# Reading a nanobody interface on a bacterial VRR-NUC domain protein, mutation by mutation

The surface in question is a mixed one. Its middle is a greasy strand, I92 to V96, flanked by two helices: one offers L80, H83 and V87, the other K101, E104, F105 and D108. Around them lie the P71 to P75 loop, the acidic pair D97 and D98, and a proline-rich tail ending at R120. This is the target, a VRR-NUC domain-containing protein from bacteria:

Target sequence: MSSTPEGKVKKDIKKLLDEAGFWRAGAKQPDIPVAGSYYMPVQNGMGVIGIPDFVGVAWGGRRFDIEAKAPGEAPTPNQLKRHEEIVAAGGIVLVVDDVSKLAEFFNDHPPNEPWEPPCR

The binder was a nanobody, a single antibody domain that makes contact mainly through three loops, CDR1, CDR2 and CDR3:

Starting binder sequence: QVQLVESGGGLVQAGGSLRLSCAASGFIIEKFVNYWYRQAPGKEREWVAAISARGDRTEYADSVKGRFTISRDNAKNTVYLQMNSLKPEDTAVYYCYVGGFFDYWGQGTQVTVSA

Structure prediction before any mutation:
Amino acid sequence: MSSTPEGKVKKDIKKLLDEAGFWRAGAKQPDIPVAGSYYMPVQNGMGVIGIPDFVGVAWGGRRFDIEAKAPGEAPTPNQLKRHEEIVAAGGIVLVVDDVSKLAEFFNDHPPNEPWEPPCR
Amino acid sequence: QVQLVESGGGLVQAGGSLRLSCAASGFIIEKFVNYWYRQAPGKEREWVAAISARGDRTEYADSVKGRFTISRDNAKNTVYLQMNSLKPEDTAVYYCYVGGFFDYWGQGTQVTVSA
Repeated sequence: MSSTPEGKVKKDIKKLLDEAGFWRAGAKQPDIPVAGSYYMPVQNGMGVIGIPDFVGVAWGGRRFDIEAKAPGEAPTPNQLKRHEEIVAAGGIVLVVDDVSKLAEFFNDHPPNEPWEPPCR
Repeated sequence: QVQLVESGGGLVQAGGSLRLSCAASGFIIEKFVNYWYRQAPGKEREWVAAISARGDRTEYADSVKGRFTISRDNAKNTVYLQMNSLKPEDTAVYYCYVGGFFDYWGQGTQVTVSA
């Protein structure tokens, strides 16, 4: 539920993305220049186990994913498997337990600009 | 280039202590959640400890709660795991992991606890 600590982090991330100009699938176009796009996979138990909470495109066409966690909580083993798959394919995974740190990340790496993540 | 380098492992008798370090370079660790994981032979990697990105919350697996302490020195860009009252079942390779960065794991440091 959105009243849990993780649910609050997830809600805050959604608000940050919307305010930063990310175009949510199915929503009205942002009033500011589009910084990227995203959707939130359905969490009803019928999809792939461990899929991150947010999936989108930014940084000049790069796939990104965001995993929301309560402060200090770890990804589950299934989530870690999904993270490995995404990164191996060239995507970005961000594990976020504090929306202000995500905002700092966007300031360091503006989503509307091409960005090349560090080599692994 | 991003690097996570674990150190401080070794052989120790049951009841003893070790302090593990994970020195990061190429990024600033305080922007991310920091974790310790471990993997014993023949077992899946398991979570041990976490410190929140803000640094104000720590979490531990039940098996280590009260014995292990995660901490972070932002000035040194380093995460620590203080391990006290070590038991043979703590024997494993210990990995640091920085959440919110490209699923990157350190090389690991071996901890062996003899009876």

Numbering runs sequentially along each chain, not by an antibody scheme. All structures and outcomes here were computed, not measured, so experiments might tell a different story.

At the start, CDR1 placed binder K31 in a salt bridge with target D108, and Y35 against the P75 loop. CDR2 lay over target P71 and G72 and reached K101, while CDR3 covered L80, H83, V87 and the tail. Each mutant below is compared with the working design, the best binder so far.

## E59F

Put simply, E59F was predicted to make this binder stick to the target far less tightly, so the working design kept E59. This CDR2 glutamate sat against target G72. With phenylalanine there, the model no longer gave a trustworthy placement. A bulky aromatic may be hard to fit in that spot.

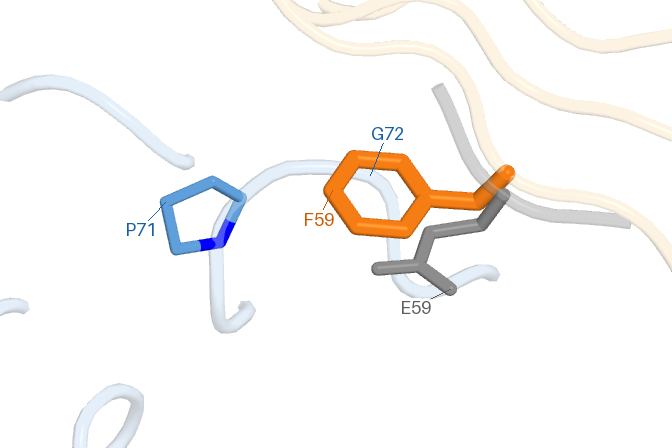
Close-up of E59F near target residues P71 and G72, with the old side chain in gray, the new one in orange and the target in blue. Throughout, dashed lines are the polar contacts of just the one model drawn; only those that persist from model to model count as bonds in the text.

## K31R + F32W + F101Y

K31R + F32W + F101Y, when placed in the working design, favorably shifted predicted binding to the target, and all three mutations were carried forward. In CDR1, R31 kept the salt bridge with target D108 and added one with E104. W32 rested on L94 and F105, where F32 had made no steady contact. In CDR3, Y101 moved from P118 to F105 and W115, and its backbone hydrogen-bonded to that of V93. E30 lost a backbone hydrogen bond to K101. Broader aromatic cover of a greasy patch probably helped, but the trio cannot be separated here.

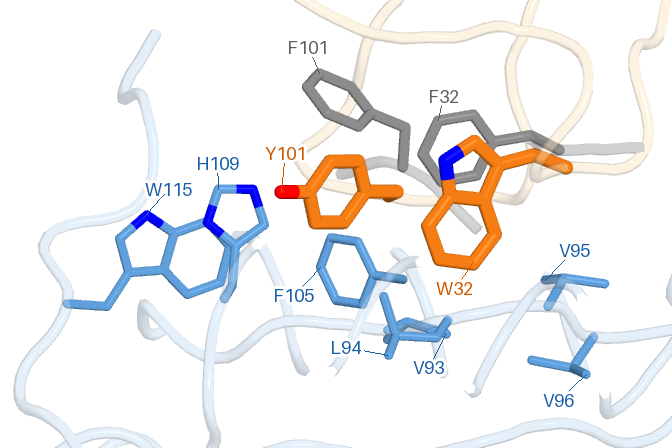
Close-up of F101Y and F32W with target residues V93, L94, V95, V96, F105, H109 and W115.

## E30D + R31H + G100Q

With E30D + R31H + G100Q in the binder, the complex was predicted to be less stable, and the working design stood. D30 kept the salt bridge that E30 now made with target K101, and Q100 touched V93 as lightly as glycine had. The clear change was at position 31, where histidine still lay against E104 but lost the salt bridges to E104 and D108. Weaker positive charge beside two acids is a likely reason, though three mutations changed together.

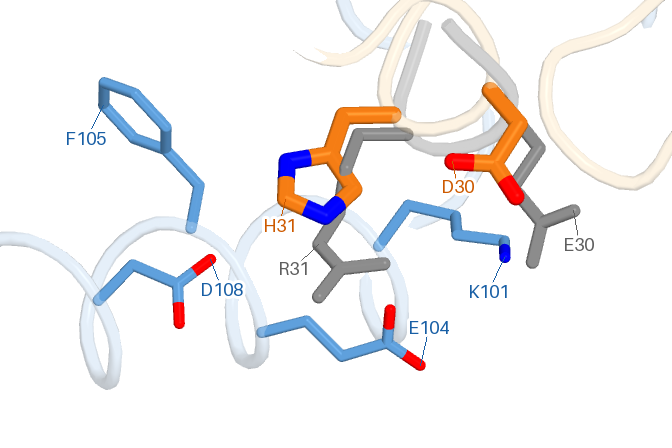
Close-up of R31H and E30D with target residues K101, E104, F105 and D108.

## G100A

Put simply, G100A was predicted to make this binder stick to the target more tightly, and A100 joined the working design. The residue sits in CDR3 and only grazes target V93, before and after. The contacts therefore don't explain the gain. Alanine is less flexible than glycine, so a steadier loop is one possibility.

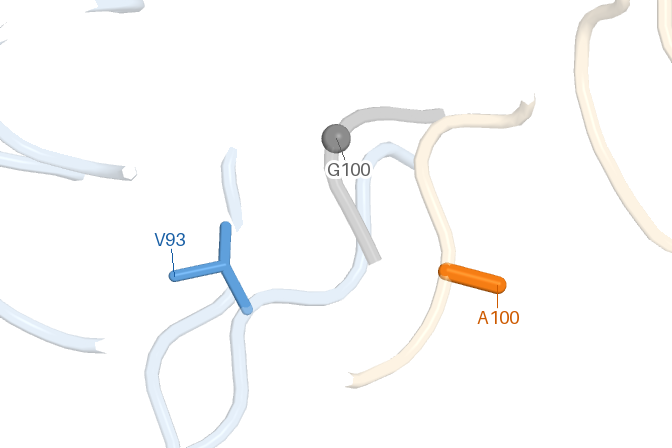
Close-up of G100A beside target residue V93, with the old binder laid onto the new pose.

## W32F

W32F, when placed in the working design, unfavorably shifted predicted binding to the target, so W32 stayed. Phenylalanine touched the same two target residues, L94 and F105, but offers a smaller aromatic face, which may account for the loss. Binder R31 also ended up near K101, positive beside positive. Because this mutation was made alone, it shows that tryptophan itself mattered at position 32.

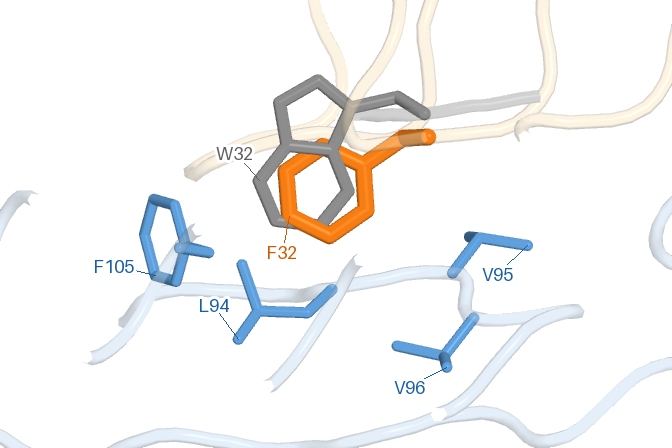
Close-up of W32F with target residues L94, V95, V96 and F105.

## A53G + G99N + Y104F

With A53G + G99N + Y104F in the binder, the complex was predicted to be far less stable, and none of the three was kept. A53 in CDR2 had lain against target K101, with its backbone hydrogen-bonded to D97. In CDR3, G99 paired backbone to backbone with V95, and Y104 covered R120. The mutant's position on the target could not be modelled reliably. Asparagine's added bulk where the loop meets the strand may have contributed, but the mutations were not tested apart.

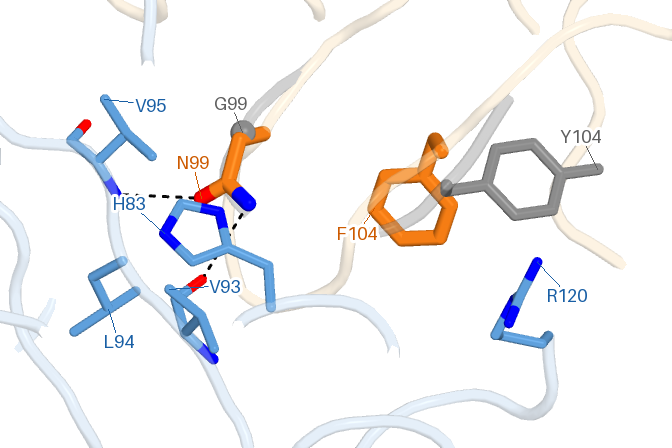
Close-up of G99N and Y104F with target residues H83, V93, L94, V95 and R120.

## R31M + Y35D + A53F

Put simply, R31M + Y35D + A53F was predicted to make this binder stick to the target far less tightly, and the working design was unchanged. R31 had held a salt bridge with target D108, while Y35 hydrogen-bonded to the backbone of E73 and rested on A74 and P75. No dependable pose came back for the mutant. Methionine has no charge to offer D108, a plausible part of the loss.

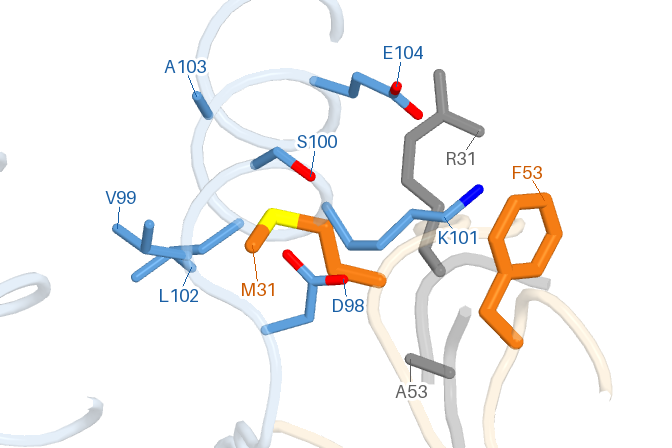
Close-up of R31M and A53F, laid onto the earlier design's pose, with target residues D98, V99, S100, K101, L102, A103 and E104.

## Y35R + R54W + F102R

Y35R + R54W + F102R, when placed in the working design, shifted predicted binding strongly in the unfavorable direction, and was dropped. R54 in CDR2 had formed a salt bridge with target D98, and F102 in CDR3 had covered P118. The model was unsure where the mutant would sit. Tryptophan cannot replace arginine's charge opposite D98, which may be one cause among three.

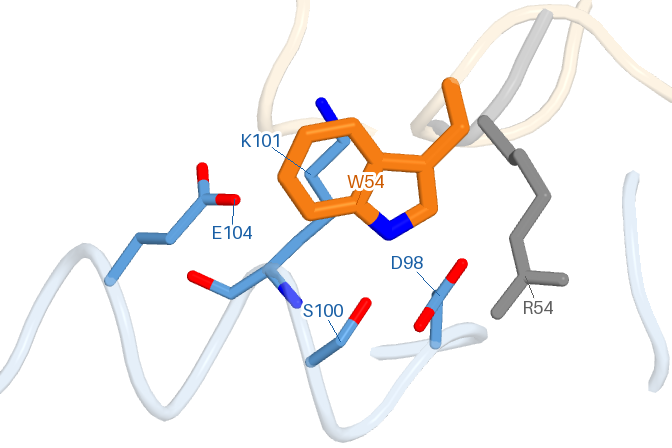
Close-up of R54W, laid onto the earlier design's pose, with target residues D98, S100, K101 and E104.

## A53R + R57A + F102Y

With A53R + R57A + F102Y in the binder, the complex was predicted to be far less stable, so the working design held. Yet the mutant gained contacts. R53 formed a salt bridge with target D98 and a hydrogen bond with S100, Y102 spread over V87, I92, P117 and R120, and A57 still touched P71. Against that, E30 lost its salt bridge with K101, perhaps because R53 brought another positive charge close by. The contacts alone do not account for so large a drop.

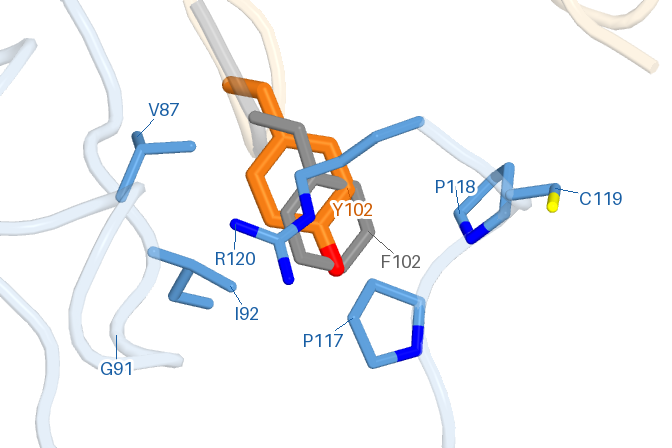
Close-up of F102Y with target residues V87, G91, I92, P117, P118, C119 and R120.

## R54E + G99I + Y101V

Put simply, R54E + G99I + Y101V was predicted to make this binder stick to the target far less tightly, and it went no further. R54 had paired with target D98, G99 with the backbone of V95, and Y101 with the backbone of V93 while covering L94, F105, W115 and P118. No pose could be trusted afterward. Glutamate facing D98 sets like charges against each other, a likely contributor.

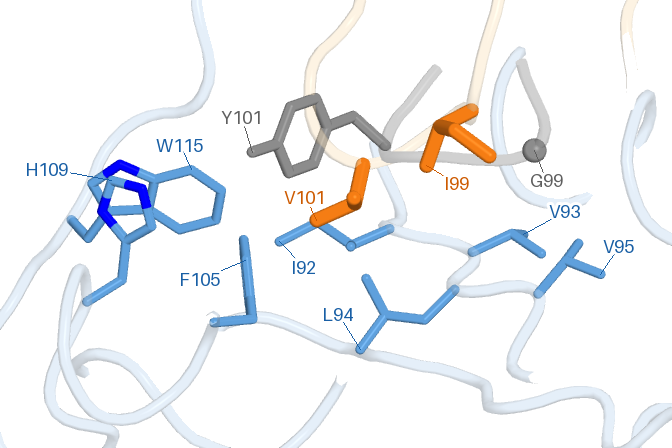
Close-up of Y101V and G99I with target residues I92, V93, L94, V95, F105, H109 and W115.

## W32E + S52L + A100M

W32E + S52L + A100M, when placed in the working design, shifted predicted binding strongly in the unfavorable direction, and the earlier residues remained. W32 had covered target L94 and F105, S52 had sat on P71, and A100 had brushed V93. The modelled placement became unreliable. A charged glutamate suits a greasy patch poorly, which may explain part of the result.

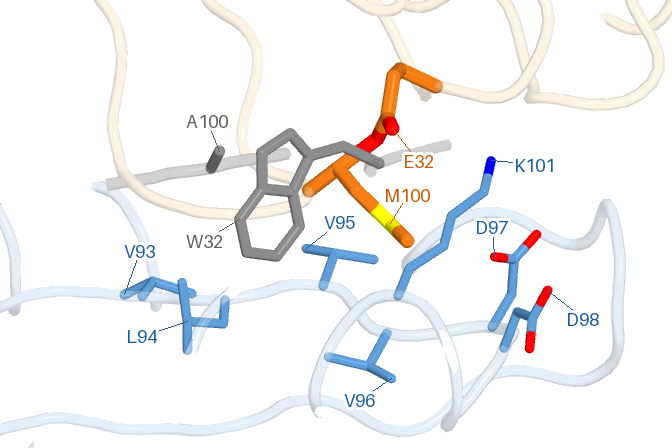
Close-up of A100M and W32E with target residues V93, L94, V95, V96, D97, D98 and K101.

## A53V

With A53V in the binder, the complex was predicted to be far less stable, and A53 was retained. Alanine had lain against target K101 while its backbone hydrogen-bonded to D97. With valine, a single and modest change, the model lost its confident placement. The extra bulk may not fit in this close contact.

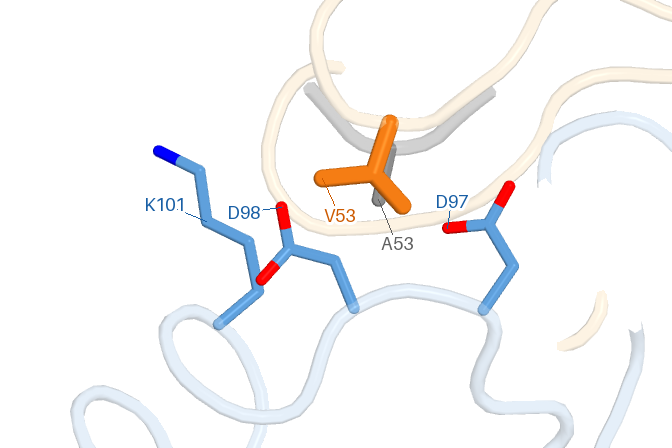
Close-up of A53V with target residues D97, D98 and K101.

## R31E + W32L + S52Q

Put simply, R31E + W32L + S52Q was predicted to make this binder stick to the target far less tightly, and the working design was left alone. R31 had faced E104 and D108 on the target, beside W32 on L94 and F105, with S52 on P71. The mutant had no well-defined pose. Reversing the charge at position 31 would put acid against acid, a probable but unisolated cause.

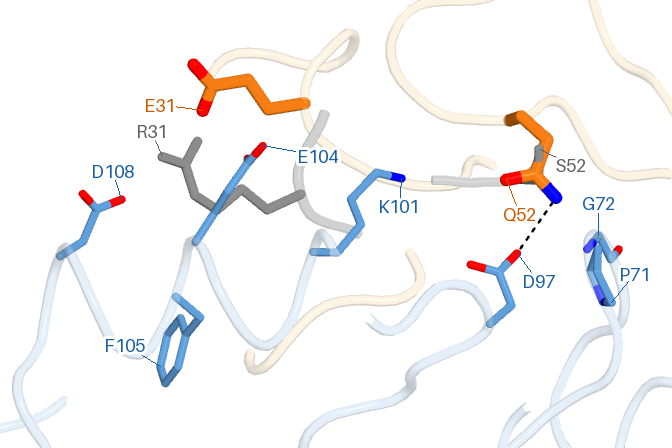
Close-up of S52Q and R31E with target residues P71, G72, D97, K101, E104, F105 and D108.

## I28K + V33Y + S52M

I28K + V33Y + S52M, when placed in the working design, shifted predicted binding strongly in the unfavorable direction, and was not adopted. I28 had only grazed target D108, V33 had rested on G72 and D97, and S52 on P71. Again the model could not place the mutant with confidence. Larger side chains at positions 33 and 52 may have crowded the loop, though the data cannot say which mattered.

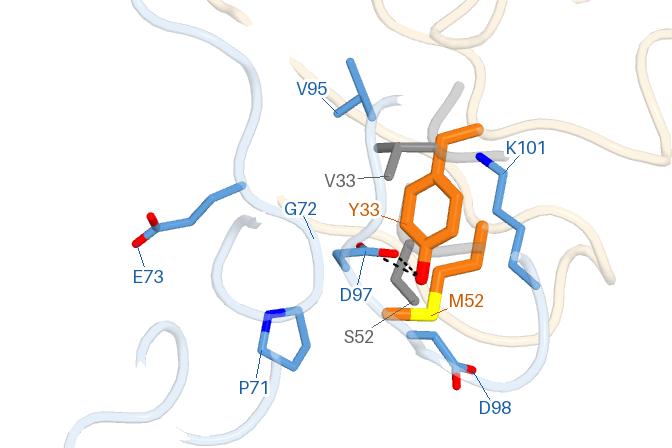
Close-up of V33Y and S52M with target residues P71, G72, E73, V95, D97, D98 and K101.

## E30I

With E30I in the binder, the complex was predicted to be far less stable, so E30 stayed. Glutamate had formed a salt bridge with target K101, and isoleucine made no steady contact. Y101 also lost its hold on L94, and D103 on V87. The missing negative charge is the likeliest reason, since nothing else was mutated.

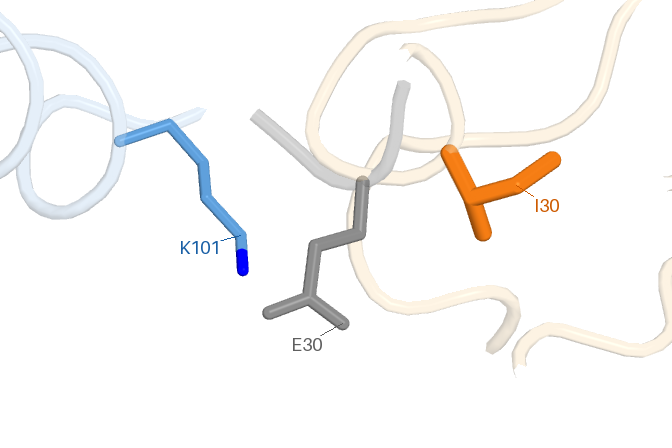
Close-up of E30I with target residue K101.

## I29L + F102L + D103S

Put simply, I29L + F102L + D103S was predicted to make this binder stick to the target far more tightly, and all three mutations entered the working design. L102 exchanged F102's contact with target P118 for V87, P117 and R120, and its backbone hydrogen-bonded to R120. S103 touched its neighbors only lightly, and L29, like I29, made no steady contact. Nearby, the side chains of Q1 and Y104 gained hydrogen bonds to the backbones of R120 and P118. Leucine's greasy fit against V87 and P117 may have helped, but the three were not separated.

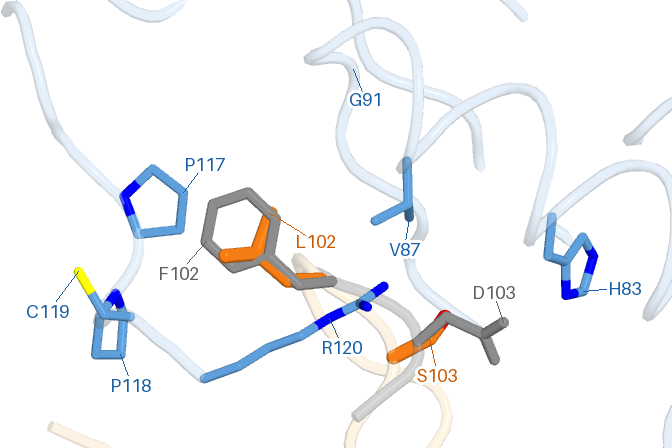
Close-up of F102L and D103S with target residues H83, V87, G91, P117, P118, C119 and R120.

## The best design

That last mutant was the best of the run, predicted to bind far more strongly than the start. It carries I29L, K31R, F32W, G100A, F101Y, F102L and D103S:

Final binder sequence: QVQLVESGGGLVQAGGSLRLSCAASGFILERWVNYWYRQAPGKEREWVAAISARGDRTEYADSVKGRFTISRDNAKNTVYLQMNSLKPEDTAVYYCYVGAYLSYWGQGTQVTVSA

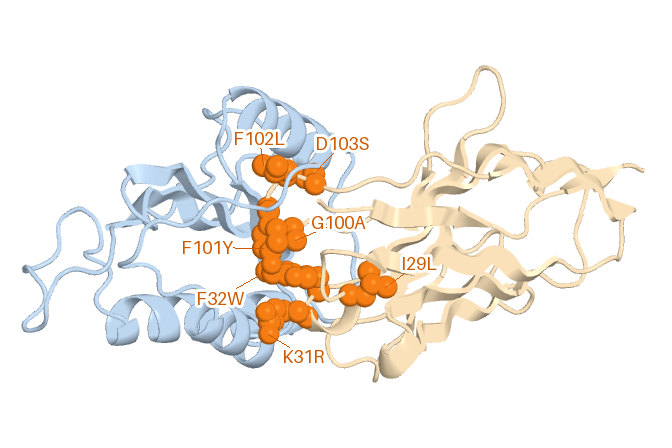
The whole final complex, with the target in pale blue, the binder in pale orange and the side chains that differ from the start as orange spheres.

## What this target wants from a binder

The predictions favor a large aromatic at position 32, over target L94 and F105. Tryptophan has the firmest support, because W32F alone was weaker. Position 31 appears to want a full positive charge facing D108: histidine, methionine and glutamate all appeared in weaker mutants, though always with other mutations.

Single mutations also favor keeping E30, A53 and E59. E30I removed a negative charge facing K101, although the final model no longer shows a steady contact for E30. At position 53 the safest choice is alanine, since valine alone was harmful. At position 59, avoid phenylalanine.

In CDR3, G100A helped by itself. The predictions also favor Y101 along the strand and L102 against V87 and the tail, but both arrived in groups. Arginine and tyrosine at position 102 appeared only in weaker mutants, also in groups.

More tentatively, keep R54 opposite D98, Y35 by the P75 loop, G99 beside V95, and a small S52 on P71. Every mutant that changed one of these was predicted to be far weaker, but none was changed alone. Overall, the predictions favor aromatic and greasy side chains over the strand and tail, charges opposite to those they face, and little added bulk where CDR2 lies close to the target.